Interviewer: The site on this small ubiquitin-related modifier from Chlamydomonadales mixes acidic and basic side chains with hydrophobic patches and exposed backbone. How does a 91-residue minibinder satisfy them all?

The target sequence: MADVKAEAKAEVINITIKTSDGEVAFKIKKSTKMSKVFAAYAQKKGVPEGHYRFVLDGARIGNDVTAAEIGLEDGDSIDAYVEQLGG

The starting binder: SPATYRSPDGYEIIIYNVRLVELGGRPFLHVILRARRGGRLIADDVYIPLNDAQRRLYLEGRLRPEEVDRRELVAKILEILEKLERRRRRQ

Computed backbone of the complex, before any changes:
């Protein structure tokens, strides 16, 4: 038995993850856990999970949230960074 | 010790630390925080680009993140939180 909220989370969106090296596009459901997206990105880049920090509108995106929970919409971009401590 | 800030709009922000980090070769203030509204966690780490005065100090090696004005910092944090909340209201 489906409800309106469950159907909305099934909605598919196209997003990009941007680095200095370029962009990678993902087609994901709004119900997708962001950890899955970030793991796929790290795998594509040949680096361990946890290598990047992922940022949306200045706020870090946690791993245990869905695209819907952070209000991600079709056409949105996420910035991926390798953090270096400054001084 | 953490500092707590409350806004008239119901945000509660606890700042634990402010660090200077580089993301993609550009400097940011990395604020380690917990931001809530109505008991619900909104955000827990934010990255704020340096303003012009801070950037000048940074280039001189004189920027001390622990000395950044907390009211100015909170204002920037609130801007970020409102953007996140606007995304959630669009659903």
């Amino acid at each position: 038995m489906a409800d309106v909220k469950a159907e909305a989370k099934a909605e598919v969106i196209n997003i990009t993850i941007k680095t200095s090296d370029g962009e990678v596009a993902f087609k994901i459901k709004k119900s997708t856990k962001m950890s899955k997206v970030f793991a796929a990105y790290a795998q594509k880049k040949g680096v361990p999970e946890g290598h990047y920090r992922f940022v949306l509108d200045g706020a870090r995106i946690g791993n245990d949230v869905t695209a819907a929970e952070i209000g991600l919409e079709d056409g949105d971009s996420i910035d991926a960074y390798v953090e270096q401590l400054g001084g | 010790s953490p500092a707590t800030y409350r806004s008239p709009d119901g945000y509660e922000i606890i700042i634990y630390n402010v660090r200077l980090v580089e993301l993609g070769g550009r400097p940011f203030l990395h604020v380690i925080l917990r931001a809530r509204r109505g008991g619900r966690l909104i955000a827990d780490d934010v990255y704020i680009p340096l303003n012009d005065a801070q950037r000048r100090l940074y280039l001189e090696g004189r920027l001390r993140p622990e000395e950044v004005d907390r009211r100015e910092l909170v204002a920037k944090i609130l801007e970020i939180l409102e953007k996140l909340e606007r995304r959630r209201r669009r659903q």

Designer: It lays two strands against target backbone, around G58 to R60 and Q84 to G86, while its second helix reaches the loops around target D57 and G71. All structures and binding verdicts here are computed, not measured.

Interviewer: What happens to binding with R to N at position 87?

Designer: It probably deteriorates sharply. In the second helix, binder R87 forms salt bridges with target D57 and D76, lies against L56 and G71, and hydrogen-bonds to the G71 backbone. Asparagine lacks that reach and charge, and the candidate has no reliably predicted placement.

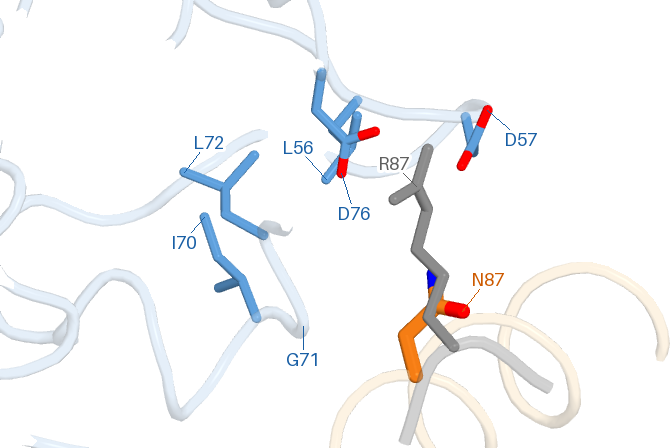
R to N at position 87 near target L56, D57, G71 and D76, with the old side chain gray, the new one orange and target residues blue. Each close-up shows one of several predicted models, with close polar atoms joined by dashes; some don't hold up in repeat predictions, and the text doesn't count them.

Interviewer: Is H to N at position 30 beneficial, detrimental or neutral?

Designer: Beneficial, by prediction. Either side chain on the third strand only grazes target E83, so local contacts don't explain it. Elsewhere, binder R88 gains a hydrogen bond to target E69's backbone and binder R90 engages target E73 and D76, while binder R87 loses its backbone bond. This becomes the working design.

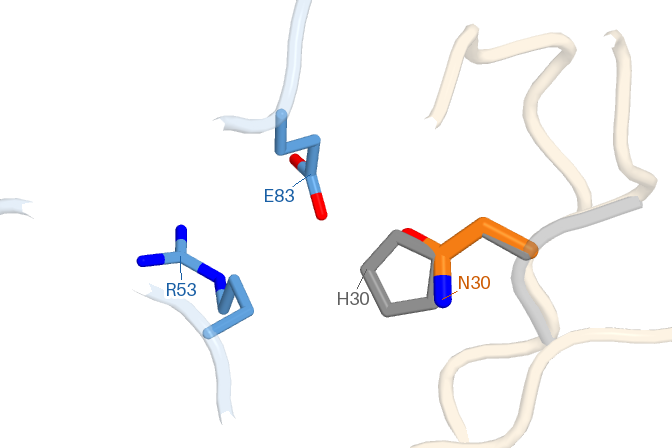
H to N at position 30, with target R53 and E83.

Interviewer: Is K to R at position 83 predicted to strengthen or weaken binding?

Designer: Neither; predicted binding stays about the same. The helix lysine rests against target D57, whereas arginine hydrogen-bonds to its backbone. Either long, basic side chain seems acceptable, and lysine stays.

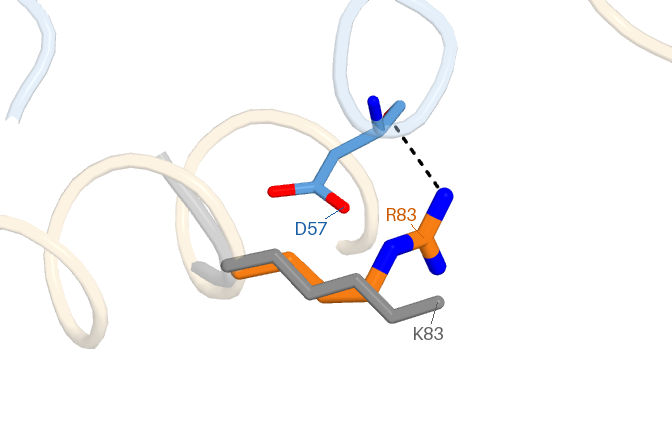
K to R at position 83, beside target D57.

Interviewer: Rank R to M at position 88 against the working design.

Designer: The working design is predicted to bind more strongly. Methionine trades the helix arginine's hydrogen bond to target E69's backbone for contact with target I70. Although binder R87 recovers its backbone bond, a polar donor seems to suit this spot better.

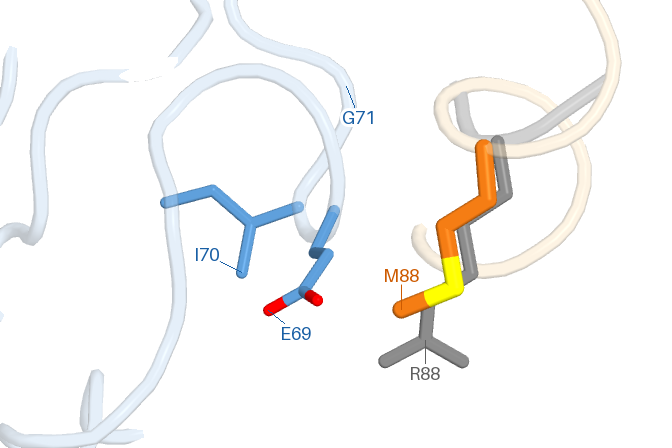
R to M at position 88, with target E69, I70 and G71.

Interviewer: If we change L to Y at position 84, do we lose affinity?

Designer: Yes, predicted affinity falls steeply. This helix leucine sits against target A59. Tyrosine meets target I70 instead, and binder R90 loses contact with target E73. The ring is probably too large for leucine's place.

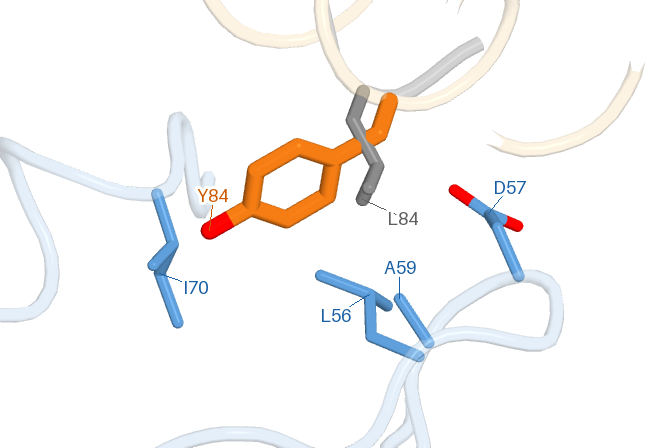
L to Y at position 84, with target L56, D57, A59 and I70.

Interviewer: What does V to Y at position 46 do?

Designer: Binding probably becomes much weaker. Both side chains touch target A59 from the fifth strand, but with tyrosine, binder L84 loses A59 and binder R90 loses target E73 and D76. I infer that the extra bulk pushes the helix aside.

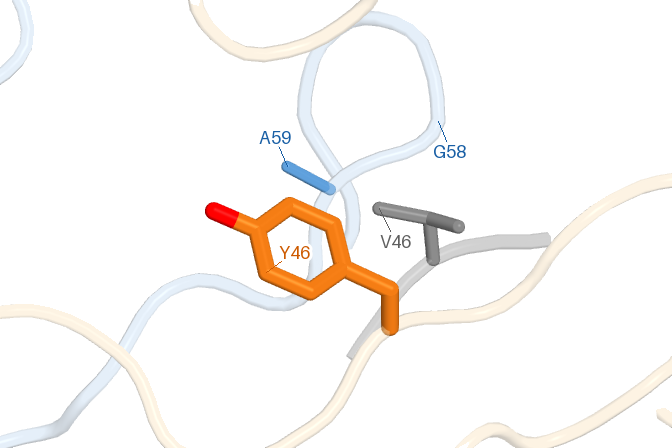
V to Y at position 46, with target G58 and A59.

Interviewer: Which label fits Y to H at position 47?

Designer: Detrimental, in the prediction. On the same strand, tyrosine covers target V55 and hydrogen-bonds to E83. Histidine gives up both, keeps the backbone pairing with target G58, and adds bonds to R53 and the G58 backbone. The second strand also suffers: binder R19 and V21 lose target E83, binder E22 loses target Q84, and R19 ends up near the like-charged target R53. That wider disruption may be the cost.

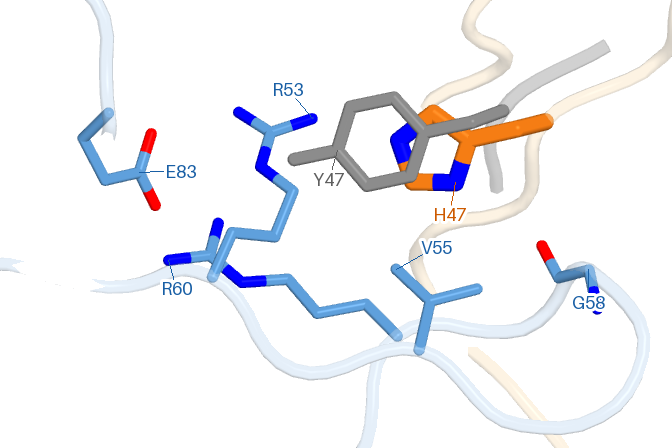
Y to H at position 47, with target R53, V55, G58 and E83.

Interviewer: Does R to L at position 87 strengthen or weaken binding?

Designer: It is predicted to weaken it greatly. Leucine forfeits both salt bridges and only brushes target L56, D57, I70 and G71. Binder I80 also loses target G58, and binder R88 its backbone bond. Hydrophobicity alone appears a poor match for two aspartates.

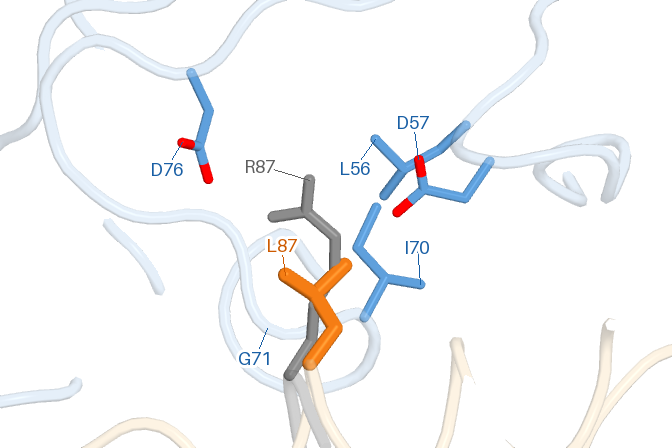
R to L at position 87, with target L56, D57, G71 and D76.

Interviewer: With N30 now present, how does R to N at position 87 rank?

Designer: The working design looks far stronger in the prediction. Asparagine manages a hydrogen bond to target D57, but replaces neither the salt bridges nor the packing. With the leucine result, this suggests the position needs length and positive charge.

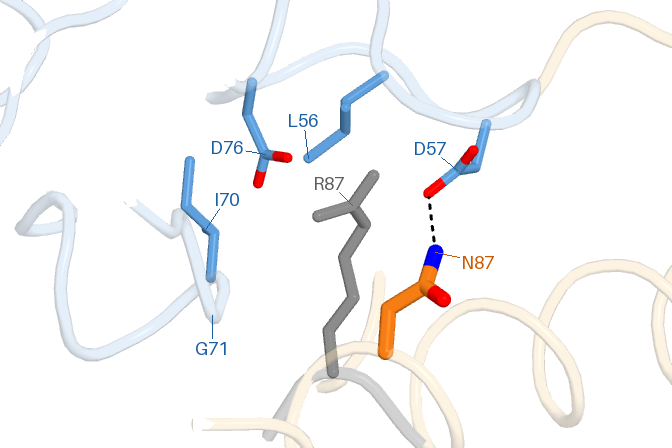
R to N at position 87, with target L56, D57, I70, G71 and D76.

Interviewer: Do we lose affinity with Y to D at position 47?

Designer: No, predicted affinity is roughly kept. Aspartate drops the contacts with target V55 and E83 but retains the backbone bond to G58, and binder Q91 picks up target G71. So the ring seems dispensable, and histidine's trouble more likely lies in the disturbed second strand. Tyrosine stays.

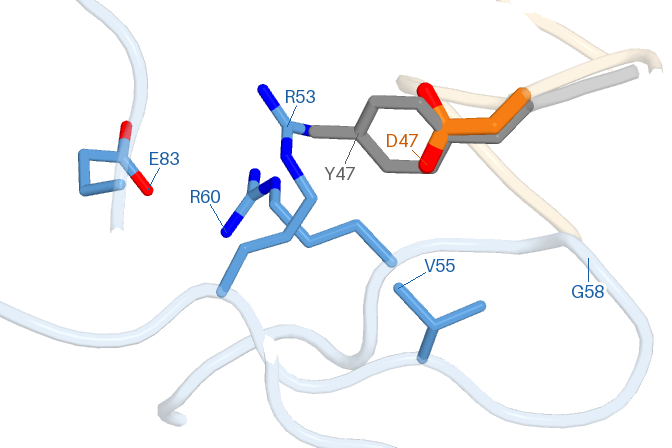
Y to D at position 47, with target R53, V55, G58, R60 and E83.

Interviewer: What happens with L to V at position 23?

Designer: Binding probably drops a long way. From the second strand, leucine spans target Y81 and E83, while valine reaches only Y81. Binder Y47 gains contact with Y81 too, but apparently cannot make up for the shorter side chain.

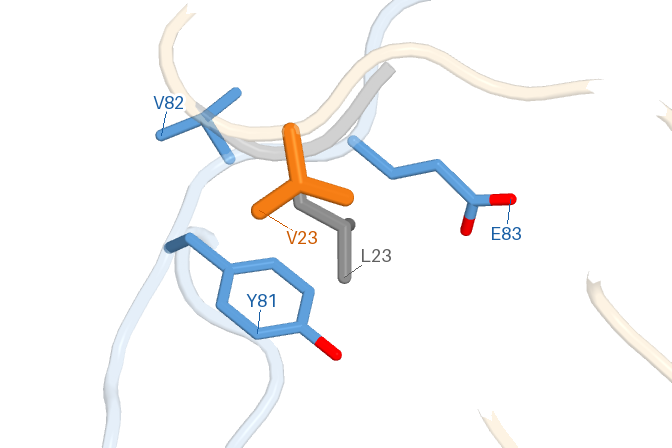
L to V at position 23, with target Y81, V82 and E83.

Interviewer: How would you label K to N at position 76?

Designer: Beneficial, as computed. Neither side chain at this helix position contacts the target consistently. Binder Y47 gains packing against target R60, but so it does in some weaker candidates, leaving the gain unexplained. N76 joins N30 in the working design.

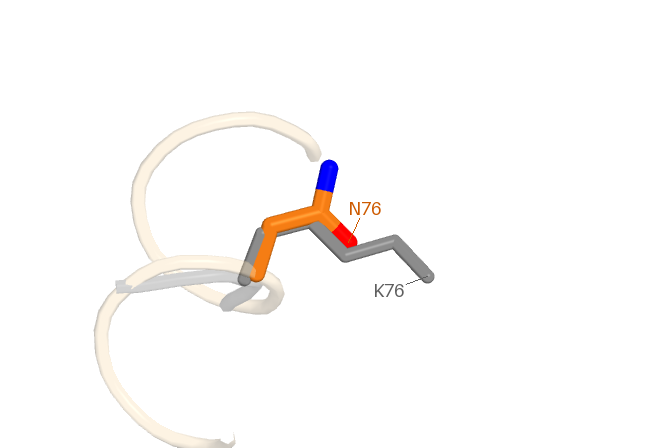
K to N at position 76, with no target residue near enough to draw.

Interviewer: Take D to N at position 45 with Y to R at position 47. Stronger or weaker?

Designer: Predicted to be far weaker. Binder D45 has a salt bridge and backbone pairing with target R60, while binder Y47 contacts target V55, G58, R60 and E83. The candidate has no trustworthy placement. Removing a negative charge and adding a positive one near target R53 and R60 plausibly causes repulsion, but neither change can be singled out.

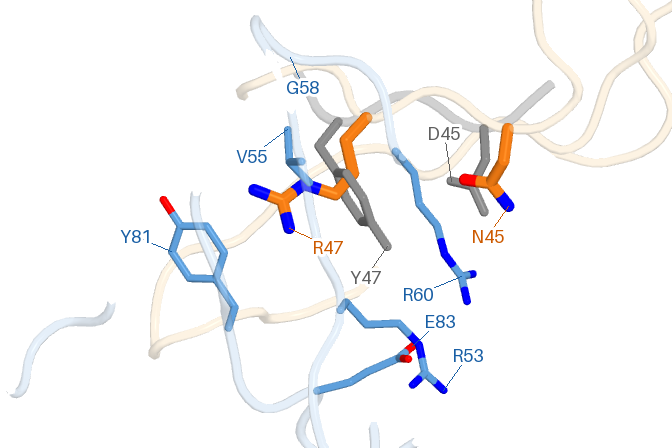
Y to R at position 47 and D to N at position 45, with target R53, V55, G58 and R60.

Interviewer: Rank L to D at position 23, together with K to Y at position 83, against the working design.

Designer: The working design is expected to bind far more strongly. Binder L23 normally meets target Y81 and E83, and binder K83 meets target D57; here the modelled arrangement is too uncertain to read. Aspartate would bring like charge toward target E83, and tyrosine removes a positive charge near D57. Either or both could be responsible.

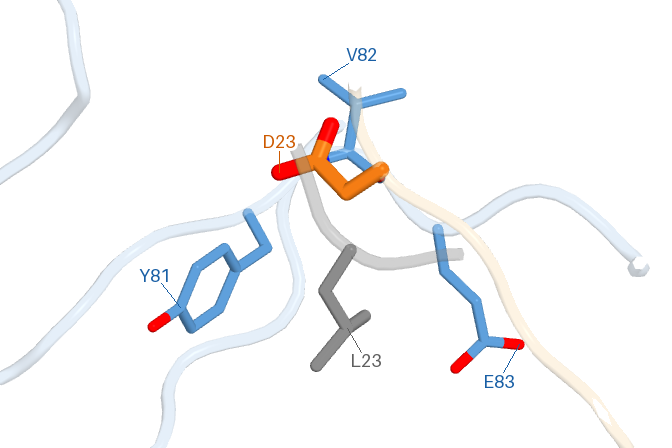
L to D at position 23, overlaid on the earlier design's pose, with target Y81, V82 and E83.

Interviewer: If we change A to S at position 3 and E to R at position 22, do we lose affinity?

Designer: No, we are predicted to gain it. Position 3, on the first strand, has no lasting target contact either way. Arginine 22 keeps the backbone bond to target Q84 and adds packing against it, while binder R19 and V21 gain contact with target L85. Binder Q91 loses a bond to target A68's backbone. A snugger second strand may explain the gain, though the changes aren't separated. Both enter the working design.

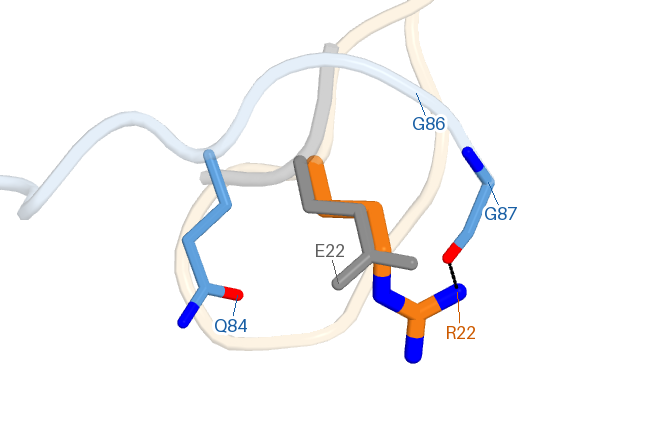
E to R at position 22, with target Q84, G86 and G87.

Interviewer: And what follows from R to E at position 36?

Designer: Binding probably stays level. Neither residue on the third strand holds a contact with the target, which may be why reversing the charge matters little. Arginine stays.

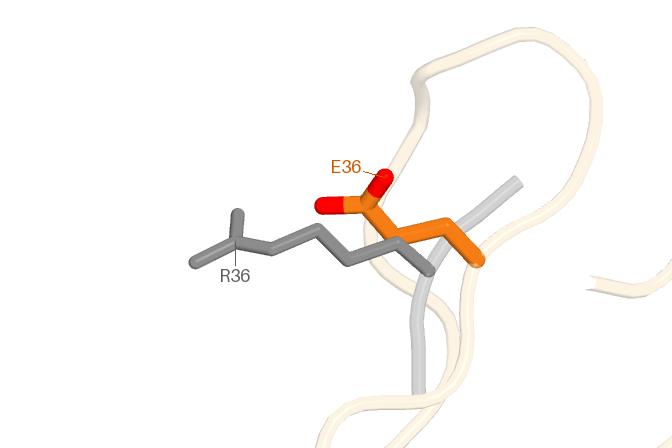
R to E at position 36, with no target residue close enough to show.

Interviewer: Which design comes out best overall?

Designer: The one carrying S3, R22, N30 and N76. It is predicted to bind far better than the start, with a confidently modelled interface.

Its sequence: SPSTYRSPDGYEIIIYNVRLVRLGGRPFLNVILRARRGGRLIADDVYIPLNDAQRRLYLEGRLRPEEVDRRELVANILEILEKLERRRRRQ

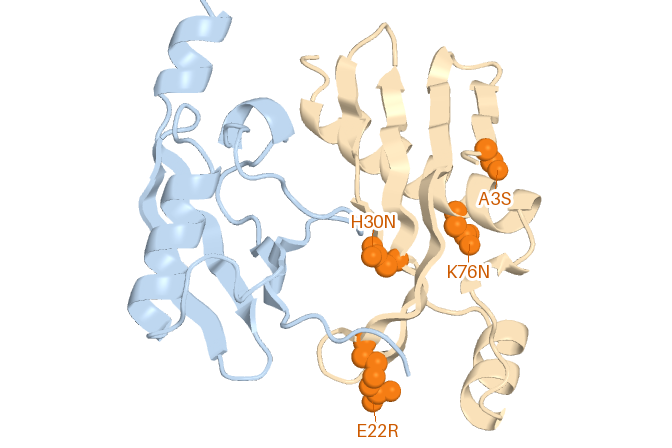
The final complex, with the target pale blue, the binder pale orange and side chains that differ from the start as orange spheres.

Interviewer: So what does this target want from a binder?

Designer: The predictions favor backbone pairing from binder positions 20 and 22 to target G86 and Q84, and from 45 and 47 to target R60 and G58. They favor a long, positive arginine at 87 for target D57 and D76, and a hydrogen-bond donor at 88. Leucine suits 23, against target Y81 and E83, and compact hydrophobic residues suit 46 and 84, around target A59. The best design also keeps D44 and D45 facing target R60, and R19 facing target E83, though no single change tests those.

Position 83 accepts lysine or arginine, and 47 accepts tyrosine or aspartate but fares worse with histidine. The predictions argue against bulky rings at 46 and 84, shortening 23, stripping the charge from 87 and, more tentatively, making the fifth strand more positive beside the target's arginines.